User: What is the target, and where does the binder sit on it?

The target is a DUF2218 domain-containing protein from an unclassified Microbulbifer, possibly just one domain of it: MSTINKVEAEHDSQFLAFSTVIHIDSQKMIRRLCKHFAHKVNARWSSERGHIEFDMGFCDMNGSGDQLDLRCGANSGAELKEIIDCIDSHFLRFAKGVECSPQWNLMNS

The starting binder is a nanobody: QVQLQESGGGLVQPGGSLRLSCAASGSTSSIFNMGWYRQPPGKQREWVATITDKGRTFYADSVKGRFAISRDNAKNTVYLQMNDLKPEDTAVYYCNAFTPDGWSWGQGTQVTVSS

Modelled complex:
Amino acid sequence: MSTINKVEAEHDSQFLAFSTVIHIDSQKMIRRLCKHFAHKVNARWSSERGHIEFDMGFCDMNGSGDQLDLRCGANSGAELKEIIDCIDSHFLRFAKGVECSPQWNLMNS
Amino acid sequence: QVQLQESGGGLVQPGGSLRLSCAASGSTSSIFNMGWYRQPPGKQREWVATITDKGRTFYADSVKGRFAISRDNAKNTVYLQMNDLKPEDTAVYYCNAFTPDGWSWGQGTQVTVSS
């Protein structure tokens, strides 16, 4: 998987990214991610939706049963990368499976 | 369910200004954030700006310093002040909201920057 390396080269001009993860319990993942971050930042969720407002950007989570759509935005490419890396690392920890890692696409491609 | 209605688009000369509005109606009590996207002719839709329910703002690099997003909570309306407009800002501008029901989109308003 080499998509992350391409994102690094384009981060300075692209400040929004999307990911779709399938074969995952979206409600459980949203709850785990949002509860983890809630003692540090403004995080809110309901069963199929989650929103995390980091100091440097945001992450929206839209669940549909076994599918989870993520939308992350920031005011710079470097800050977007920090958010993506943070989400990826916690996602791997909570999903317990390599095949459940997010793959990110920048807005406009 | 949230319904979004954009307004304020039109024809303007380069260097000019426009203010877009997006009025939200329906189940508006729990909107997480609102924002603007645009689709230039022959291109894919691109992100422009987002404002969160806490009032934090985020902008695409191409519009920073020229565009300002703001919100009137009493009216459930989000604005996009567009200054120093350029021909490349020509696009259909779409309002977006993220809510407990998911993402909602408006039908769009045309902005054309041309001499």

Advisor: The site is mostly strands and adjoining loops, mixing charged residues such as Arg44, Arg49, Glu53 and Asp60 with hydrophobic ones such as Phe15 and Phe58. All three binder CDRs and some framework touch it. Numbering is sequential along each chain, with no antibody scheme. Every structure and binding outcome here is computed, and none is measured.

User: In the first trial, could Phe98Val cost the binder some grip?

Advisor: Yes, the predicted grip loosens sharply. In CDR3, Phe98 rests against the target's Arg49, Asp60 and Asn62. With valine no reliable pose emerges, perhaps because it is too short to span that surface.

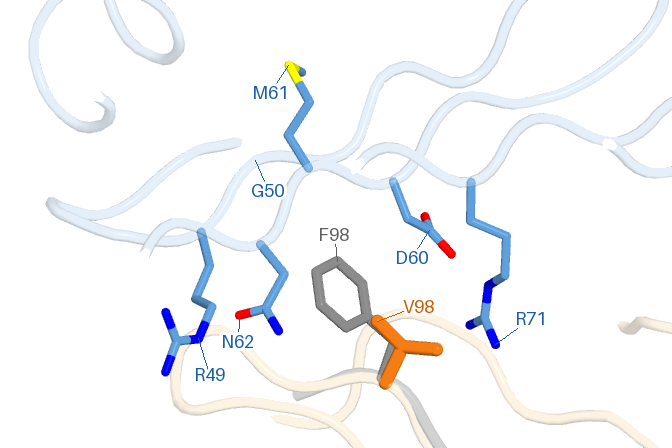
Phe98Val overlaid on the parent's pose near target Arg49, Asp60 and Asn62, with the old side chain gray, the new orange and target residues blue. The close-ups each come from a single predicted structure, whose polar contacts are dashed; some don't hold up in repeat predictions, and the text doesn't count them.

User: With Phe32Ile/Tyr59Phe, would the complex be more or less stable?

Advisor: Far less stable, as modelled, with no convincing pose. In CDR1, Phe32 lies against the target's Arg44, Arg49 and His51, while CDR2's Tyr59 hydrogen-bonds through its backbone to target Asn75. Losing the ring at 32 may matter, but the swaps cannot be separated.

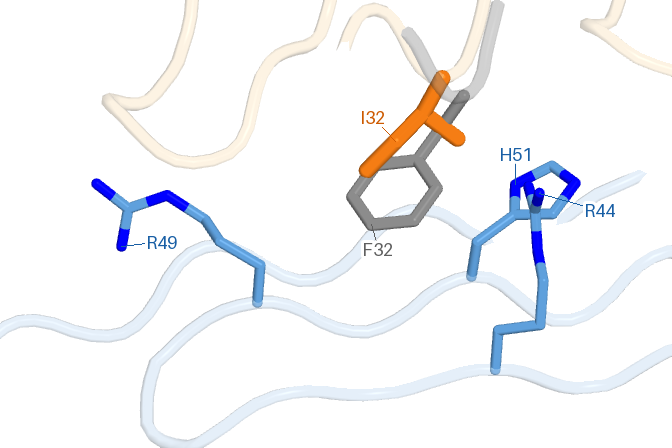
Phe32Ile with target Arg44, Arg49 and His51.

User: Is the Tyr59Glu variant a weaker or stronger partner?

Advisor: Weaker, the prediction suggests. The backbone bond to target Asn75 survives, so the contacts do not explain the decline.

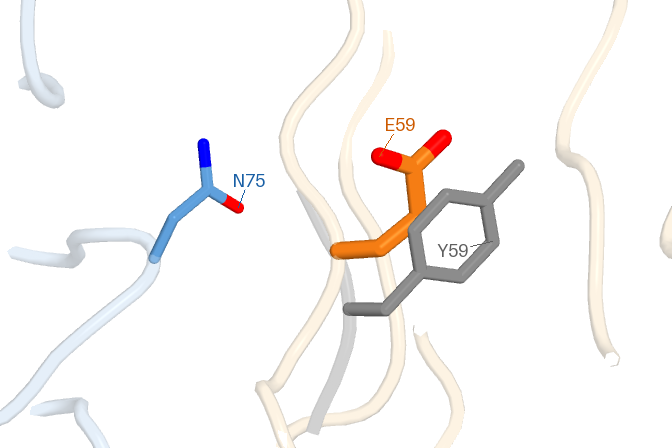
Tyr59Glu with target Asn75.

User: Would Phe32Trp count as affinity-maturing?

Advisor: Yes, computed affinity improves. Tryptophan keeps the target's Arg44, Arg49 and His51 and also reaches Trp45 and Gly50. Its broader ring probably suits the flat arginine and histidine groups, outweighing a lost backbone bond from binder Pro100 to Arg49. Trp32 joins the parent sequence.

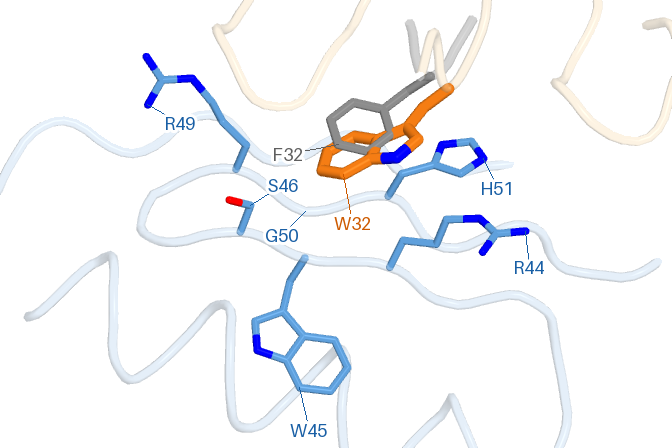
Phe32Trp with target Arg44, Trp45, Arg49, Gly50 and His51.

User: Could Asn33Ile loosen the binder's hold?

Advisor: Yes, the modelled hold is much looser. In CDR1, Asn33 touches target His51 and hydrogen-bonds to Asp60. Isoleucine yields no dependable pose, plausibly because it leaves that carboxylate without a polar partner.

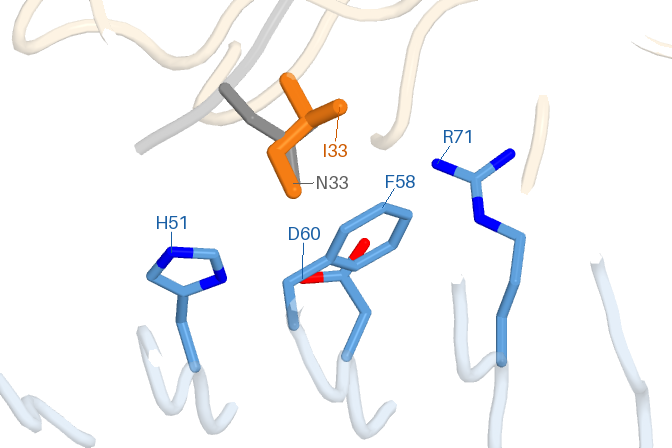
Asn33Ile with target His51 and Asp60.

User: Would Gly102Ser make the complex more or less stable?

Advisor: More stable, by prediction. Glycine grazes the target's Arg49 and Asn62, and serine only Arg49. The gains lie elsewhere: binder Glu46 meets target Asn108, Phe98 meets target Gly50, and Pro100's backbone bonds to target Ser46. Serine, being less flexible, may settle CDR3. It enters the parent sequence.

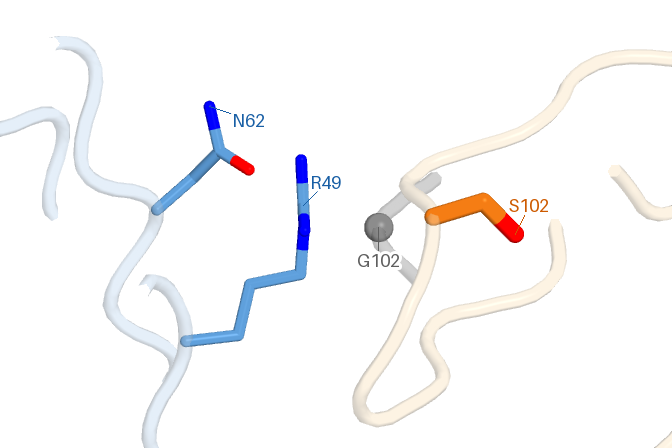
Gly102Ser with target Arg49 and Asn62.

User: Does Tyr59Asp make a weaker or stronger partner?

Advisor: Apparently neither, in the model. The backbone bond to target Asn75 persists, while binder Lys64 trades its packing and its bond to Asn75's backbone for another hydrogen bond to that residue. Why aspartate fares better than glutamate did in an earlier parent is unclear. Tyr59 stays.

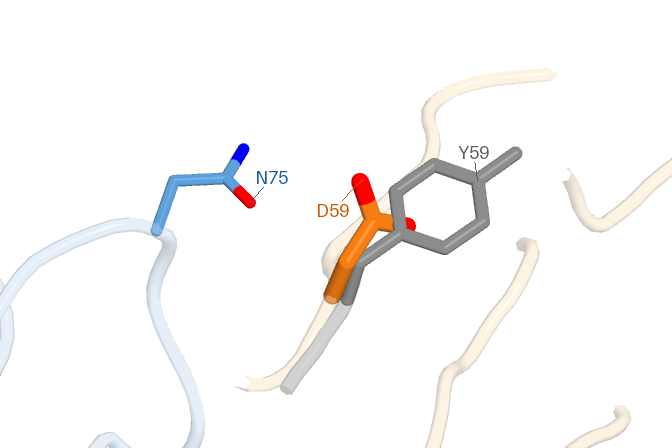
Tyr59Asp with target Asn75.

User: Would Asp53Trp/Phe98Leu mature affinity?

Advisor: No, predicted affinity erodes. In CDR2, Asp53's salt bridge to target Arg44 gives way to simple packing. Leucine at 98 keeps the target's Arg49 and Asp60 but loses Gly50 and Met61. Binder Asn33 and Thr52 gain packing, while Thr57 and Lys64 lose contacts with target Asn75. Either swap could be responsible.

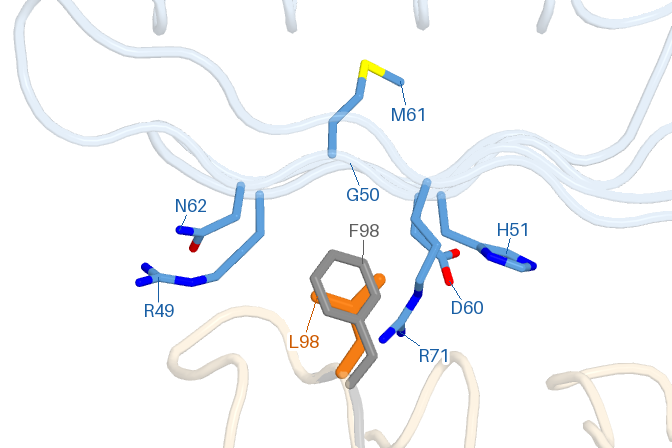
Phe98Leu with target Arg49, Gly50, Asp60 and Met61.

User: Could Thr99Ile cost any grip?

Advisor: Yes, a great deal of the computed grip, leaving no trustworthy pose. Thr99 only brushes target Arg49, so contacts explain little. A bulkier, nonpolar residue may disturb CDR3's shape.

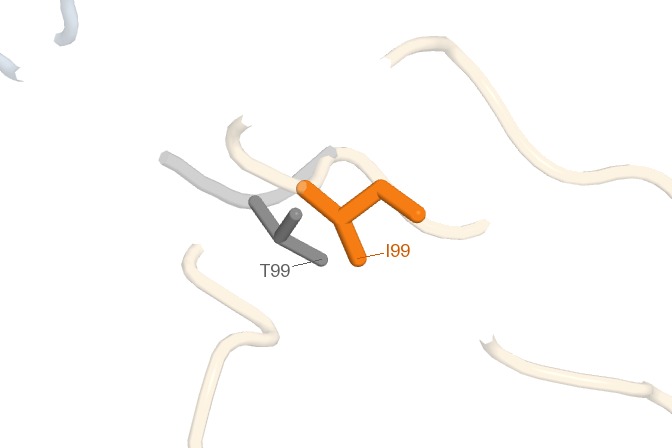
Thr99Ile, with no target residue close enough to draw.

User: If Tyr59Ile/Asn96Leu went in, would stability rise or fall?

Advisor: Predicted stability falls steeply, and the pose becomes uncertain. The parent sequence bonds to target Asn75 through Tyr59's backbone and to Arg71 through CDR3's Asn96. Leucine's side chain cannot hydrogen-bond, a plausible cause, though neither swap is tested alone.

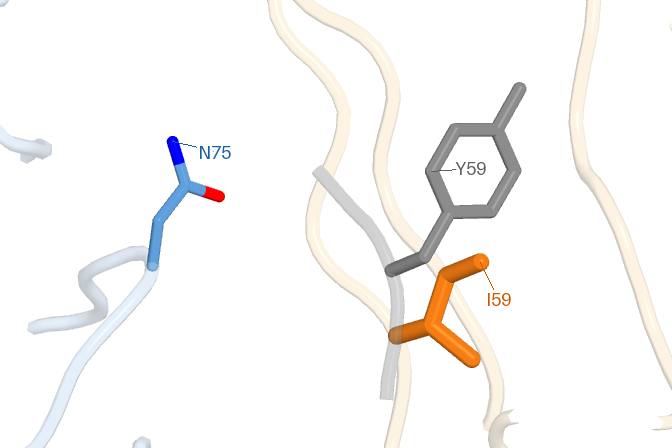
Tyr59Ile with target Asn75.

User: Is the Pro100Asp variant a weaker or stronger partner?

Advisor: Much weaker, it appears from the model, which finds no settled pose. Pro100's backbone bonds to target Ser46. Aspartate could in principle do likewise, so proline's rigidity may be what counts.

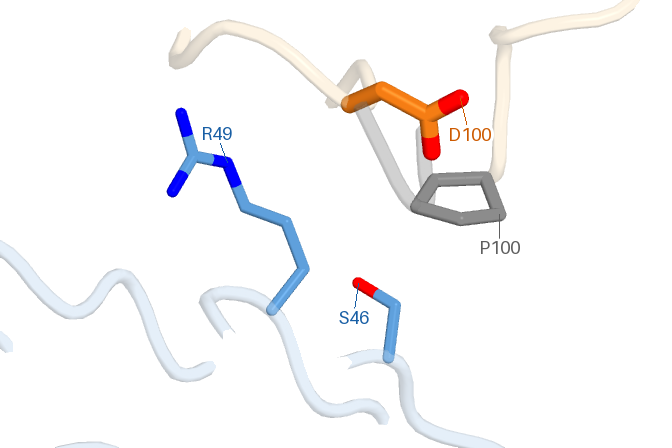
Pro100Asp with target Ser46 and Arg49.

User: Would Pro100Gly be an affinity-maturing swap?

Advisor: No, expected affinity drops sharply, again without a reliable pose. Both charged aspartate and tiny glycine fare badly, suggesting that proline holds the loop in shape beside target Ser46.

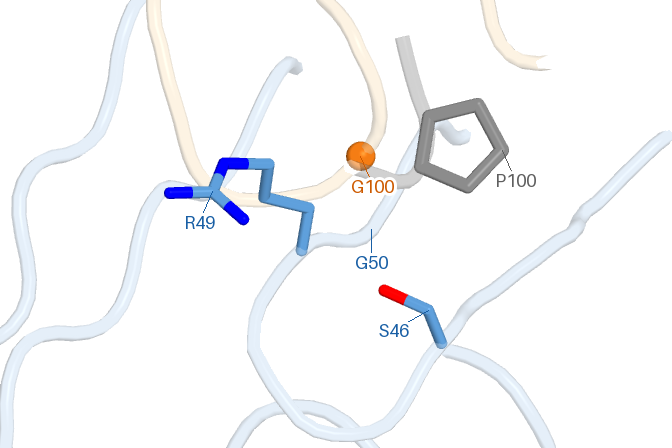
Pro100Gly overlaid on the parent's pose near target Ser46, Arg49 and Gly50.

User: Could Trp32His weaken the grip?

Advisor: Yes, the predicted grip weakens greatly, and no clear pose remains. Histidine is aromatic but smaller and more polar than tryptophan or phenylalanine, and probably covers too little of the target patch around Arg44, Arg49 and His51.

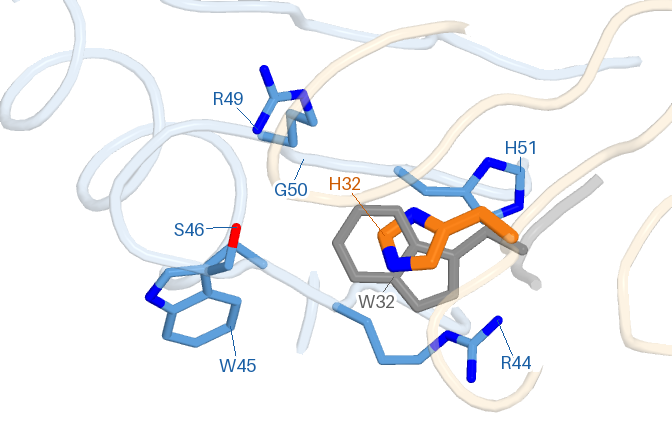
Trp32His overlaid on the parent's pose near target Arg44, Trp45, Arg49 and His51.

User: Would Phe98Leu/Ser102Lys leave the complex more or less stable?

Advisor: Far less stable in the calculation, with no credible pose. Leucine removes the ring lying on the target's Arg49, Gly50, Asp60 and Met61, and lysine brings positive charge near Arg49. Leucine kept a pose when paired with Trp53, so lysine may add harm, though this is unproven.

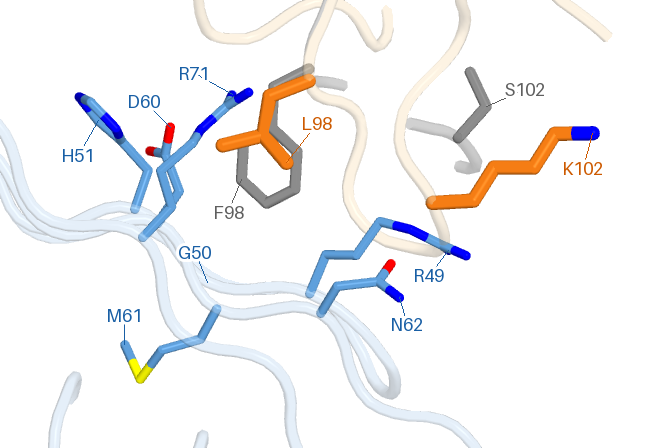
Phe98Leu/Ser102Lys overlaid on the parent's pose near target Arg49, Asp60 and Asn62.

User: Does Asp53Lys/Tyr59Thr give a weaker or stronger partner?

Advisor: Far weaker, as predicted. Lysine replaces the salt bridge to target Arg44 with a like-charge encounter, and Thr59 makes no lasting contact. Binder Arg56 also loses its salt bridge to target Glu53 and its bond to Phe54's backbone. Repulsion is a likely contributor, but the swaps are not isolated.

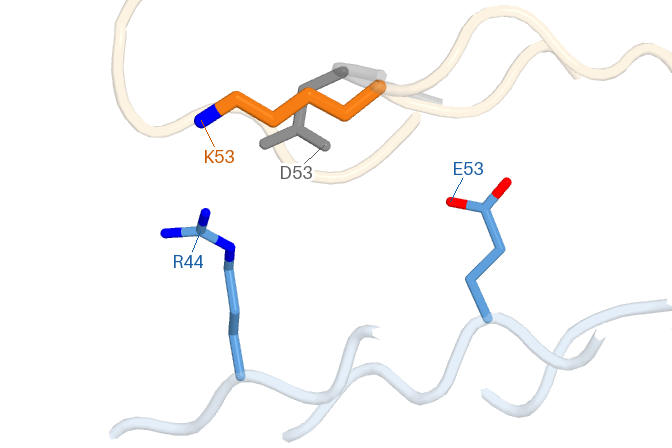
Asp53Lys with target Arg44 and Glu53.

User: Would Phe58Tyr/Thr99Ser be considered affinity-maturing?

Advisor: Yes, modelled affinity rises, and both swaps enter the parent sequence. Binder Tyr58 covers the same target residues as phenylalanine: Gly57, Phe58, Ala74 and Asn75. Ser99 still just skims target Arg49, and binder Arg56 and Lys64 each lose some packing. The contacts neither explain the gain nor credit either swap.

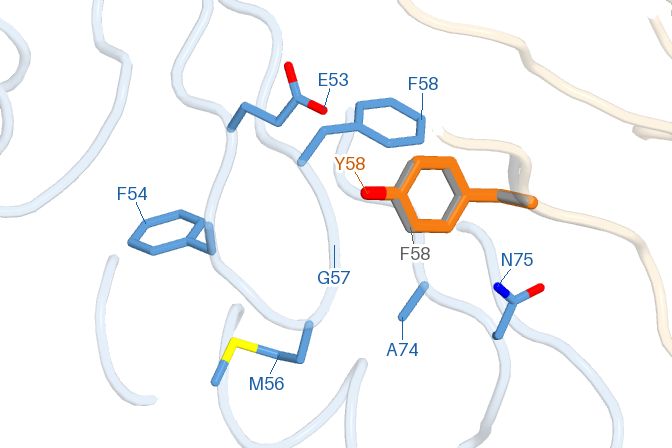
Phe58Tyr with target Gly57, Phe58, Ala74 and Asn75.

User: Which design is best overall?

Advisor: The one carrying Phe32Trp/Phe58Tyr/Thr99Ser/Gly102Ser, predicted to bind far better than the start, with a confidently modelled interface: QVQLQESGGGLVQPGGSLRLSCAASGSTSSIWNMGWYRQPPGKQREWVATITDKGRTYYADSVKGRFAISRDNAKNTVYLQMNDLKPEDTAVYYCNAFSPDSWSWGQGTQVTVSS

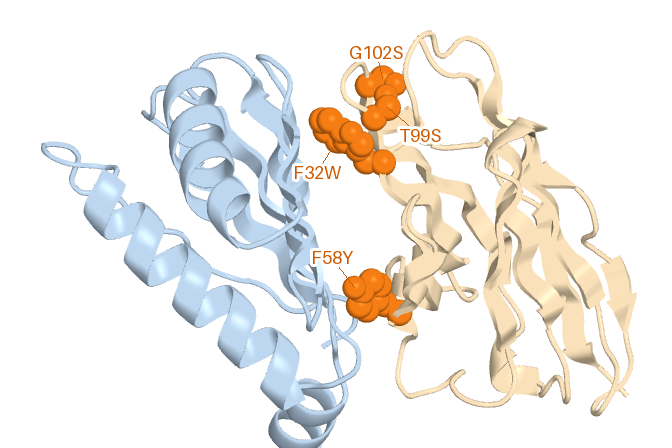
The final complex, with the target pale blue, the binder pale orange and side chains that differ from the start as orange spheres.

User: What does this target want from a binder?

Advisor: The predictions favor large aromatics on its charged strands: tryptophan at binder position 32 against the target's Arg44, Arg49 and His51, and phenylalanine at 98 against Arg49 and Asp60. They favor keeping polar pairs, with binder Asn33 facing target Asp60 and, on less direct evidence, Asp53 facing Arg44 and Asn96 facing Arg71. CDR3 does best with proline at 100, serine at 102 and a small hydroxyl-bearing residue at 99.

Binder Tyr58 sits over target Phe58, and position 59 contributes through its backbone, accepting tyrosine or aspartate. Binder Tyr37, Trp47, Arg56 and Trp103 also carry the interface but are never varied.

The predictions argue against smaller side chains at 32 or 98, replacing Pro100, isoleucine at 33 or 99, glutamate at 59 and, more tentatively, positive charge beside the target's arginines.